Interviewer: The target is a bacterial corrinoid adenosyltransferase, and its site combines charged helices with loops bearing hydrophobic side chains.

Its sequence is: MKIYTKTGDTGDTGLFGGGRTPKNDPRVEAYGDVDELNAAIGLARASEPMPRVDEVLVPIQRDLFAIGALLATPDRAKMKQHLDKARIDDGRIAELERAIDDADAELEPLKAFIIPGGTPKAAALHLARTVCRRAERRVVALRGTVDVPDLALIYLNRLSDLLFTLARVANRRAGAGEVTW

The starting 66-residue minibinder is: RTLREMVRDFLEAVYGDAIDVDGTLDLAMEAFEKLKKRLPEERAQSIILRVVNNDPAKIQDILDAS

Predicted starting complex, target first:
Amino acid sequence: MKIYTKTGDTGDTGLFGGGRTPKNDPRVEAYGDVDELNAAIGLARASEPMPRVDEVLVPIQRDLFAIGALLATPDRAKMKQHLDKARIDDGRIAELERAIDDADAELEPLKAFIIPGGTPKAAALHLARTVCRRAERRVVALRGTVDVPDLALIYLNRLSDLLFTLARVANRRAGAGEVTW
Amino acid sequence: RTLREMVRDFLEAVYGDAIDVDGTLDLAMEAFEKLKKRLPEERAQSIILRVVNNDPAKIQDILDAS
Repeated sequence: MKIYTKTGDTGDTGLFGGGRTPKNDPRVEAYGDVDELNAAIGLARASEPMPRVDEVLVPIQRDLFAIGALLATPDRAKMKQHLDKARIDDGRIAELERAIDDADAELEPLKAFIIPGGTPKAAALHLARTVCRRAERRVVALRGTVDVPDLALIYLNRLSDLLFTLARVANRRAGAGEVTW
Repeated sequence: RTLREMVRDFLEAVYGDAIDVDGTLDLAMEAFEKLKKRLPEERAQSIILRVVNNDPAKIQDILDAS
């Protein structure tokens, strides 16, 4: 099969389990934003290799594939099956929380608001953070029409906190300062 | 500047009329007082600054925690 099929050229796309829907369907928008988030994290990993940070991000990218698949699934029972198969549970949330705490332990407490930026890696992590916030809002909007497991929202909520904190770690380890607002 | 002043100035500058600045500020200060019950003031302040810097709507998560 060629890479392109042209069946999406009319402004619709396929769903898991069959059928097609407009590309502006809330499920498609939520899935697309999680896909973009995953790509933004990939960009951050490519920016100035930093094993301390990058090792935390790889398992997160696998989780985001699972969350994306879940969001693209029209059936509640299949959504739960995807979460169970991918092992997205309270343990994965606890790992995000542990990563935040570990990162905070090497940072000075904030004394002022900061302007997102710094090294290319920190800037990429802040971009990923804002994409994560948008993906979370899209999943919230999706819940108005689809029964989405709470774990997906909790995960994205916690992930944006981690990305903020990892951006600070990236700056600190590079010897770069953070501009205060 | 105090934490209240920093948070107000930030919310007004970044969000302005798009949010209820006074209401959000009050929630942030309530969350700060809750955190101070368990944490040194410097740490409680840092958490409020991080949360508001990232997403002010998440102040409610602090208030909802046990």

How are mutations judged?

Designer: Each variant is compared with the working design, the best so far. All structures and binding effects here are computer predictions, not laboratory measurements.

Interviewer: What does V52->W do in the binder's third helix, where valine rests against target F113?

Designer: It is computed to be strongly unfavorable. No reliable binding arrangement emerges, perhaps because tryptophan is too bulky here.

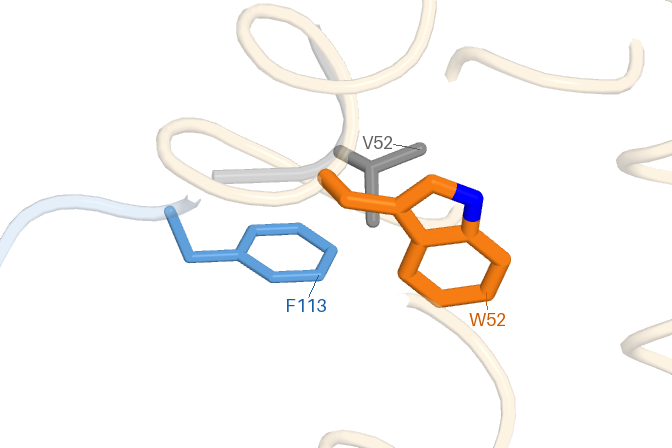
V52->W beside target F113, with the old side chain gray, the new one orange and the target blue. The close-ups each come from a single predicted structure, whose polar contacts are dashed; only those that persist from model to model count as bonds in the text.

Interviewer: And M6->W/D55->Q/D61->F? M6 in helix 1 touches target F113, loop residue D55 forms a salt bridge with target R133, and D61 in helix 4 hydrogen-bonds to target N157.

Designer: Together they are computed to be very unfavorable, leaving the binder's placement uncertain. Added bulk or lost polar contacts could be responsible.

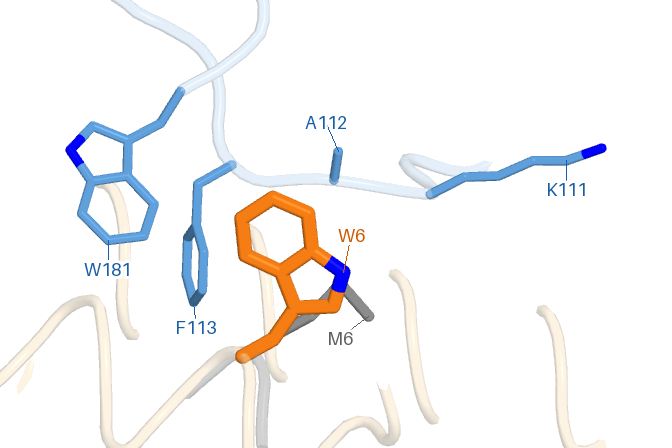
M6->W near target K111, A112, F113 and W181.

Interviewer: What about Q45->M/N54->L/D55->Y? Besides changing D55, this replaces Q45, which grazes target L110 and K111, and N54, which hydrogen-bonds to target R129, S160 and D161.

Designer: The variant is computed to be strongly unfavorable, with no dependable complex. Leucine cannot make those side-chain hydrogen bonds, though its effect is not isolated.

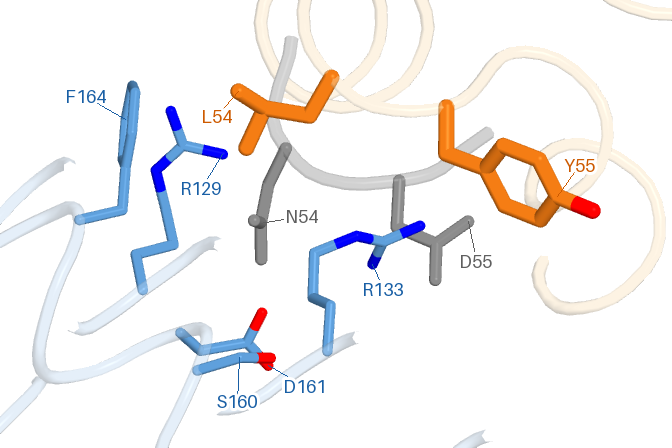
N54->L/D55->Y among target R129, R133, S160 and D161.

Interviewer: Consider D9->N/Y15->F/L49->M. D9 meets target W181, Y15 brushes target R133, and L49 lies along the target's L110 to F113 loop.

Designer: This is computed to be highly unfavorable, and the docking becomes uncertain. Flexible methionine may fit that loop less well, but any of the three could matter.

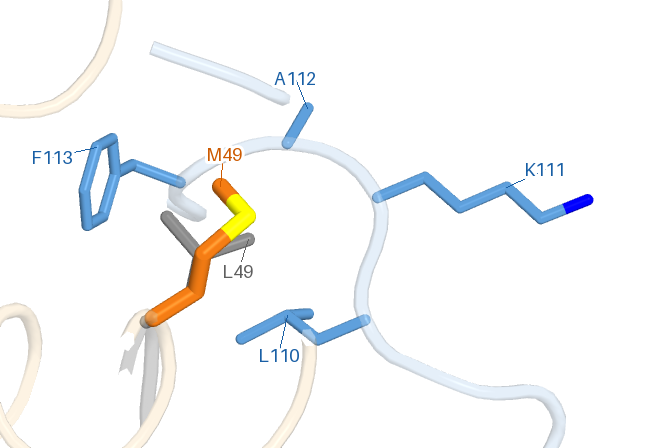
L49->M against target L110 through F113.

Interviewer: And M6->F/F10->G/N54->Y? M6 and F10 touch target F113, F10 also meets target W181, and N54 holds its polar network.

Designer: It is computed to be strongly unfavorable, without a trustworthy placement. Glycine may cost packing and helix stability, while tyrosine may crowd the space around position 54.

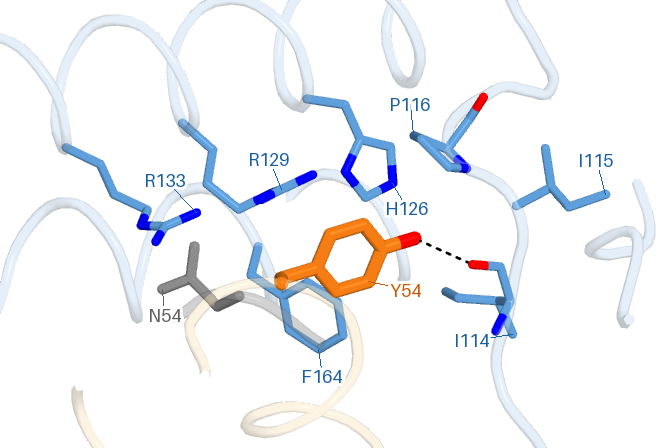
N54->Y near target I114, H126, R129, R133 and F164.

Interviewer: What about R50->H in helix 3? The arginine pairs with target D161 and leans on target F164.

Designer: That is computed to be about neutral and is not kept. Histidine touches both and hydrogen-bonds to D161, which may make up for the salt bridge.

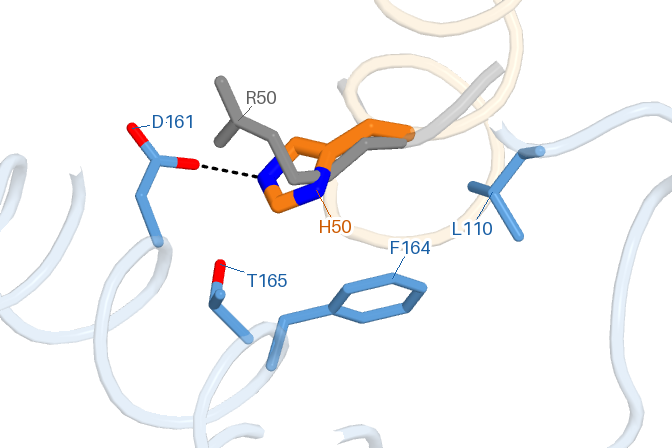
R50->H with target L110, D161, F164 and T165.

Interviewer: And D55->N alone, at the salt bridge with target R133?

Designer: It is computed to be unfavorable. Asparagine still touches R133 but loses the salt bridge, suggesting that the charge matters.

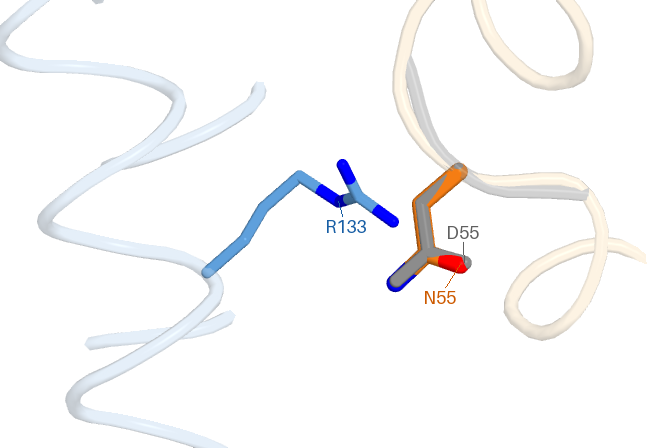
D55->N beside target R133.

Interviewer: Binder I47, in helix 3, has no stable target contact. What does I47->R do?

Designer: It is computed to be favorable and enters the working design. R47 only grazes target D104, but binder R50 switches its salt bridge from target D161 to D104, and binder R43 meets target P109. Binder M6 and K58 lose some contact. Extra positive charge probably suits this acidic patch.

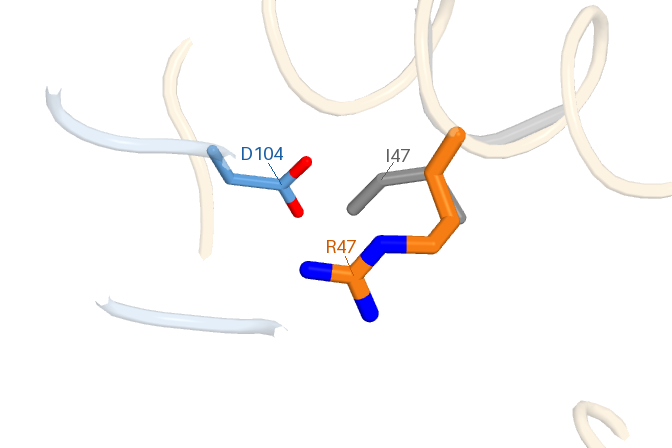
I47->R near target D104.

Interviewer: And K58->H in helix 4, where lysine forms a salt bridge with target E136?

Designer: This mutation is computed to be favorable and is carried forward. Histidine hydrogen-bonds to target E136 and N157 and rests against N157, while binder R47 gains a salt bridge with target D104. A compact polar ring may fit better here.

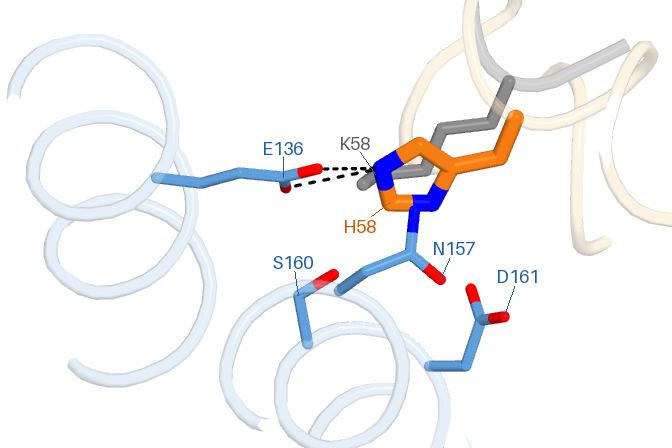
K58->H among target E136, N157, S160 and D161.

Interviewer: What about R38->K in helix 2, which has no lasting target contact?

Designer: The swap is computed to be roughly neutral and is dropped. Lysine keeps the charge and also stays off the target, which likely explains it.

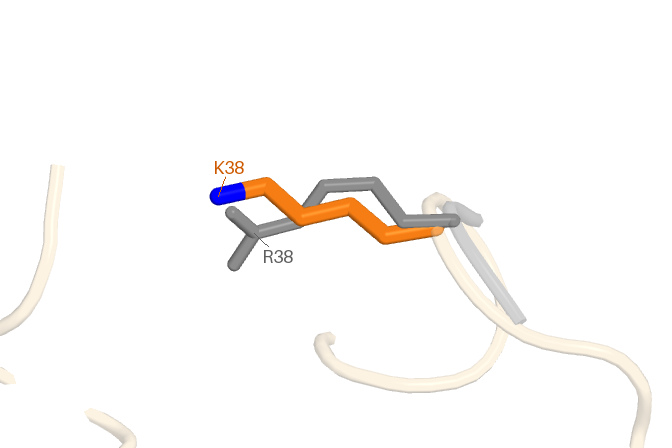
R38->K, with no target residue near enough to show.

Interviewer: And R43->E/I48->L/V52->A? R43 touches target P109 and hydrogen-bonds to the backbone of target D104 and L107. I48 has no steady partner, and V52 meets target F113.

Designer: The set is computed to be very unfavorable. A52 still reaches F113, but E43 disengages and binder R47 loses its salt bridge. The acidic patch may repel glutamate.

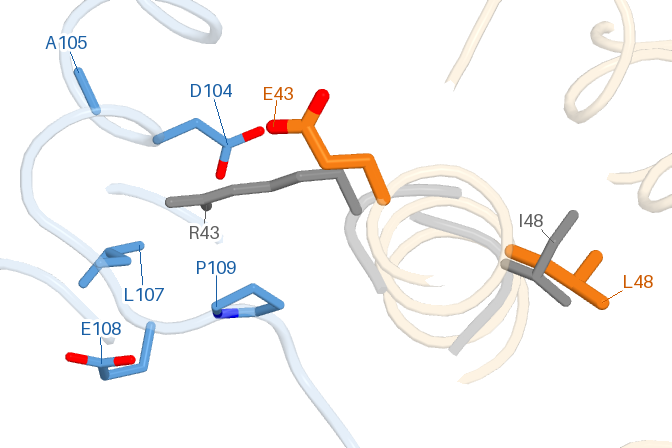
R43->E/I48->L with target D104, L107, E108 and P109.

Interviewer: How does F10->L/E42->D/R47->E fare? F10 touches target F113 and W181, E42 touches target P109, and R47 pairs with target D104.

Designer: It is computed to be strongly unfavorable. L10 keeps both partners, but D42 only skims P109, E47 has no stable contact, and binder R43 loses its hydrogen bonds. Charge reversal is a plausible cause.

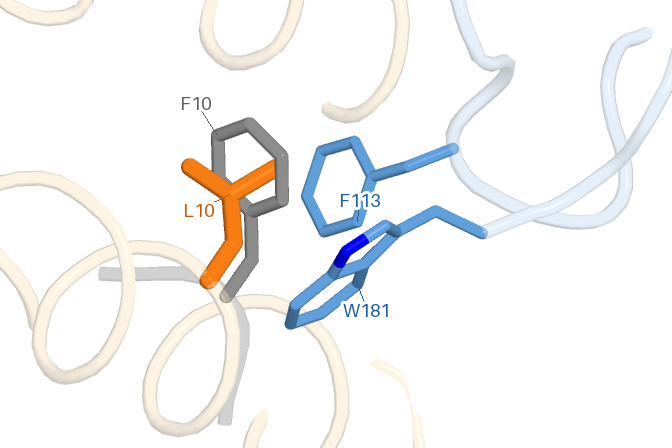
F10->L beside target F113 and W181.

Interviewer: And E42->D by itself, against target P109?

Designer: Alone, it is computed to be about neutral and is not adopted. Aspartate retains that contact, so the preceding loss probably involves the other mutations.

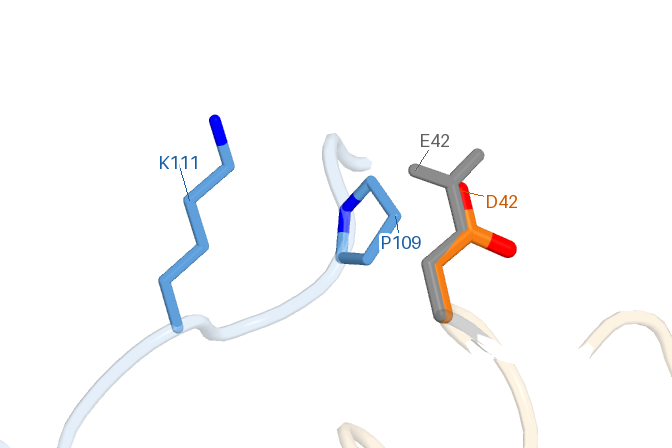
E42->D near target P109 and K111.

Interviewer: What about E12->A/D26->R/D61->N? E12 and D26, in helices 1 and 2, lack steady target contacts, while D61 hydrogen-bonds to target N157.

Designer: The trio is computed to be favorable and joins the working design. N61 keeps that bond, binder H58 gains one to target D161, and A12 and R26 stay off the interface. Shedding negative charge may help near the target's acids, but no single mutation can be credited.

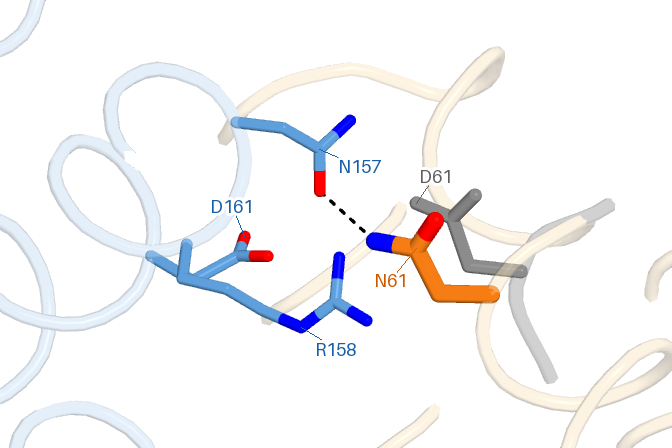
D61->N with target N157, R158 and D161.

Interviewer: And E42->L/D55->G/N61->D, whose present partners are target P109, R133 and N157, respectively?

Designer: That is computed to be highly unfavorable. L42 still meets P109, but G55 loses the salt bridge, and D61, though still bonded to N157, sits near the like charge of target E136. Both electrostatic changes could contribute.

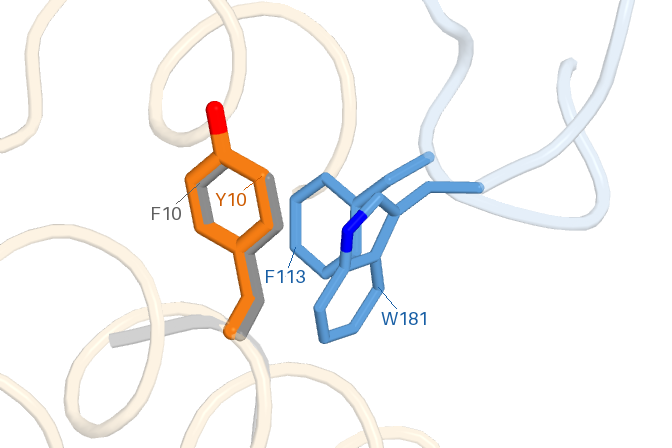
F10->Y beside target F113 and W181.

Interviewer: One variant belongs just before that combination, from the same working design: F10->Y, where phenylalanine lies against target F113 and W181. How does it fare?

Designer: It is computed to be essentially neutral, so F10 stays. Tyrosine keeps both contacts, and its hydroxyl seems to add little. The same working design therefore serves as the reference for the combination containing N61->D.

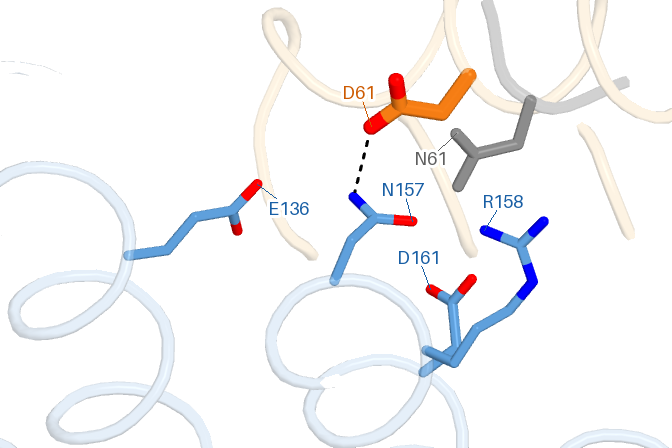
N61->D near target E136, N157, R158 and D161.

Interviewer: What of L49->I/R50->F/V52->W? L49 and V52 sit on the target's F113 loop, while R50 now pairs with both target D104 and D161 and touches F164.

Designer: They are computed to be strongly unfavorable. I49 keeps its contacts, but W52 hardly reaches F113, and F50 lies against target L110, D161 and F164 without salt bridges. Lost charge pairing and excess bulk are plausible causes.

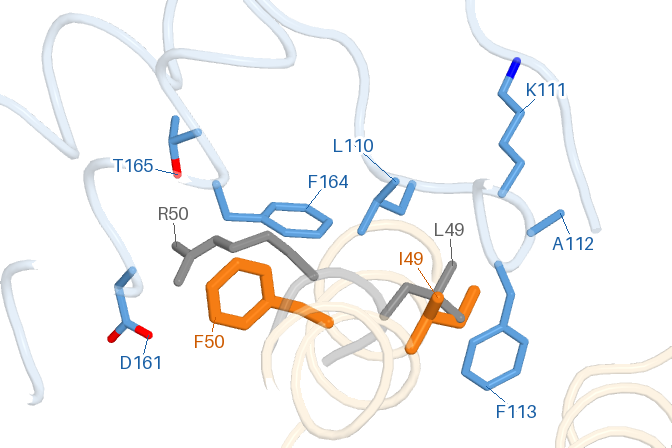
L49->I/R50->F among target L110, F113, D161 and F164.

Interviewer: And A13->I/Y15->W/R47->F? A13 touches target W181, Y15 brushes target R133, and R47 now pairs with target D101 and D104.

Designer: This is computed to be unfavorable. I13 and W15 keep similar contacts and binder V14 reaches W181, but F47 disengages. The lost salt bridges probably outweigh the added packing.

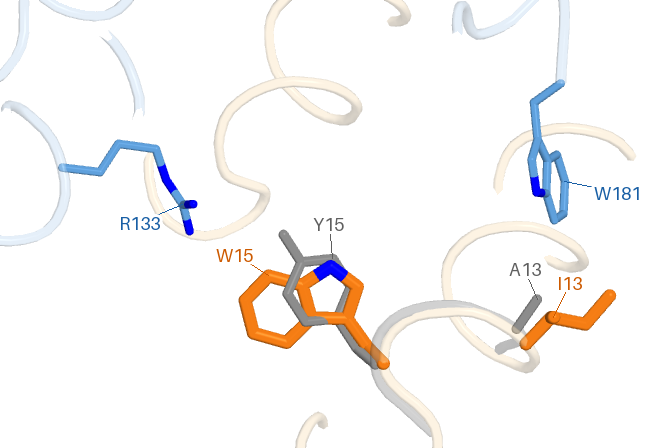
A13->I/Y15->W with target R133 and W181.

Interviewer: Which design is best overall?

Designer: The one carrying E12->A/D26->R/I47->R/K58->H/D61->N. It is computed to be far more favorable than the start, with a confidently predicted interface.

Its sequence is: RTLREMVRDFLAAVYGDAIDVDGTLRLAMEAFEKLKKRLPEERAQSRILRVVNNDPAHIQNILDAS

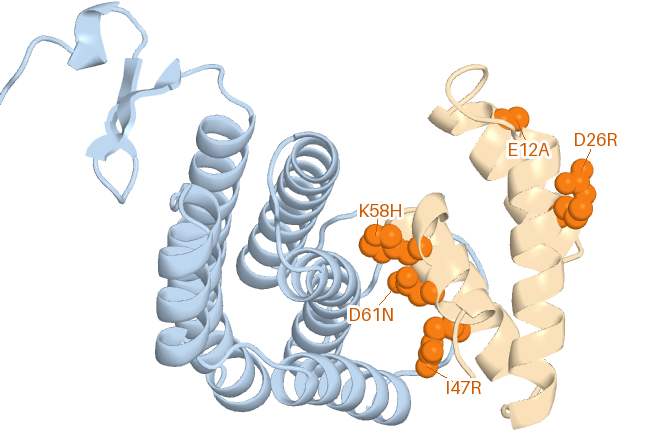
The final complex, with the target pale blue, the binder pale orange and the mutated side chains as orange spheres.

Interviewer: What does this target want from a binder?

Designer: The predictions favor hydrophobic cover for the target's loops: an aromatic ring at binder position 10 against target F113 and W181, with moderately sized side chains at 49 and 52. They favor arginines at binder 43 and 47 facing the acidic patch around target D104, and arginine at 50, although histidine is tolerated there in the starting design.

On the polar side, they favor keeping binder N54 for its hydrogen bonds and D55 for its charge, with histidine at 58 and asparagine at 61 beside target N157. They disfavor tryptophan at 52 and a neutral residue at 55. Judging only from combined mutations, they also disfavor acids at 43 or 47 and hydrophobic replacements at 47, 50 or 54.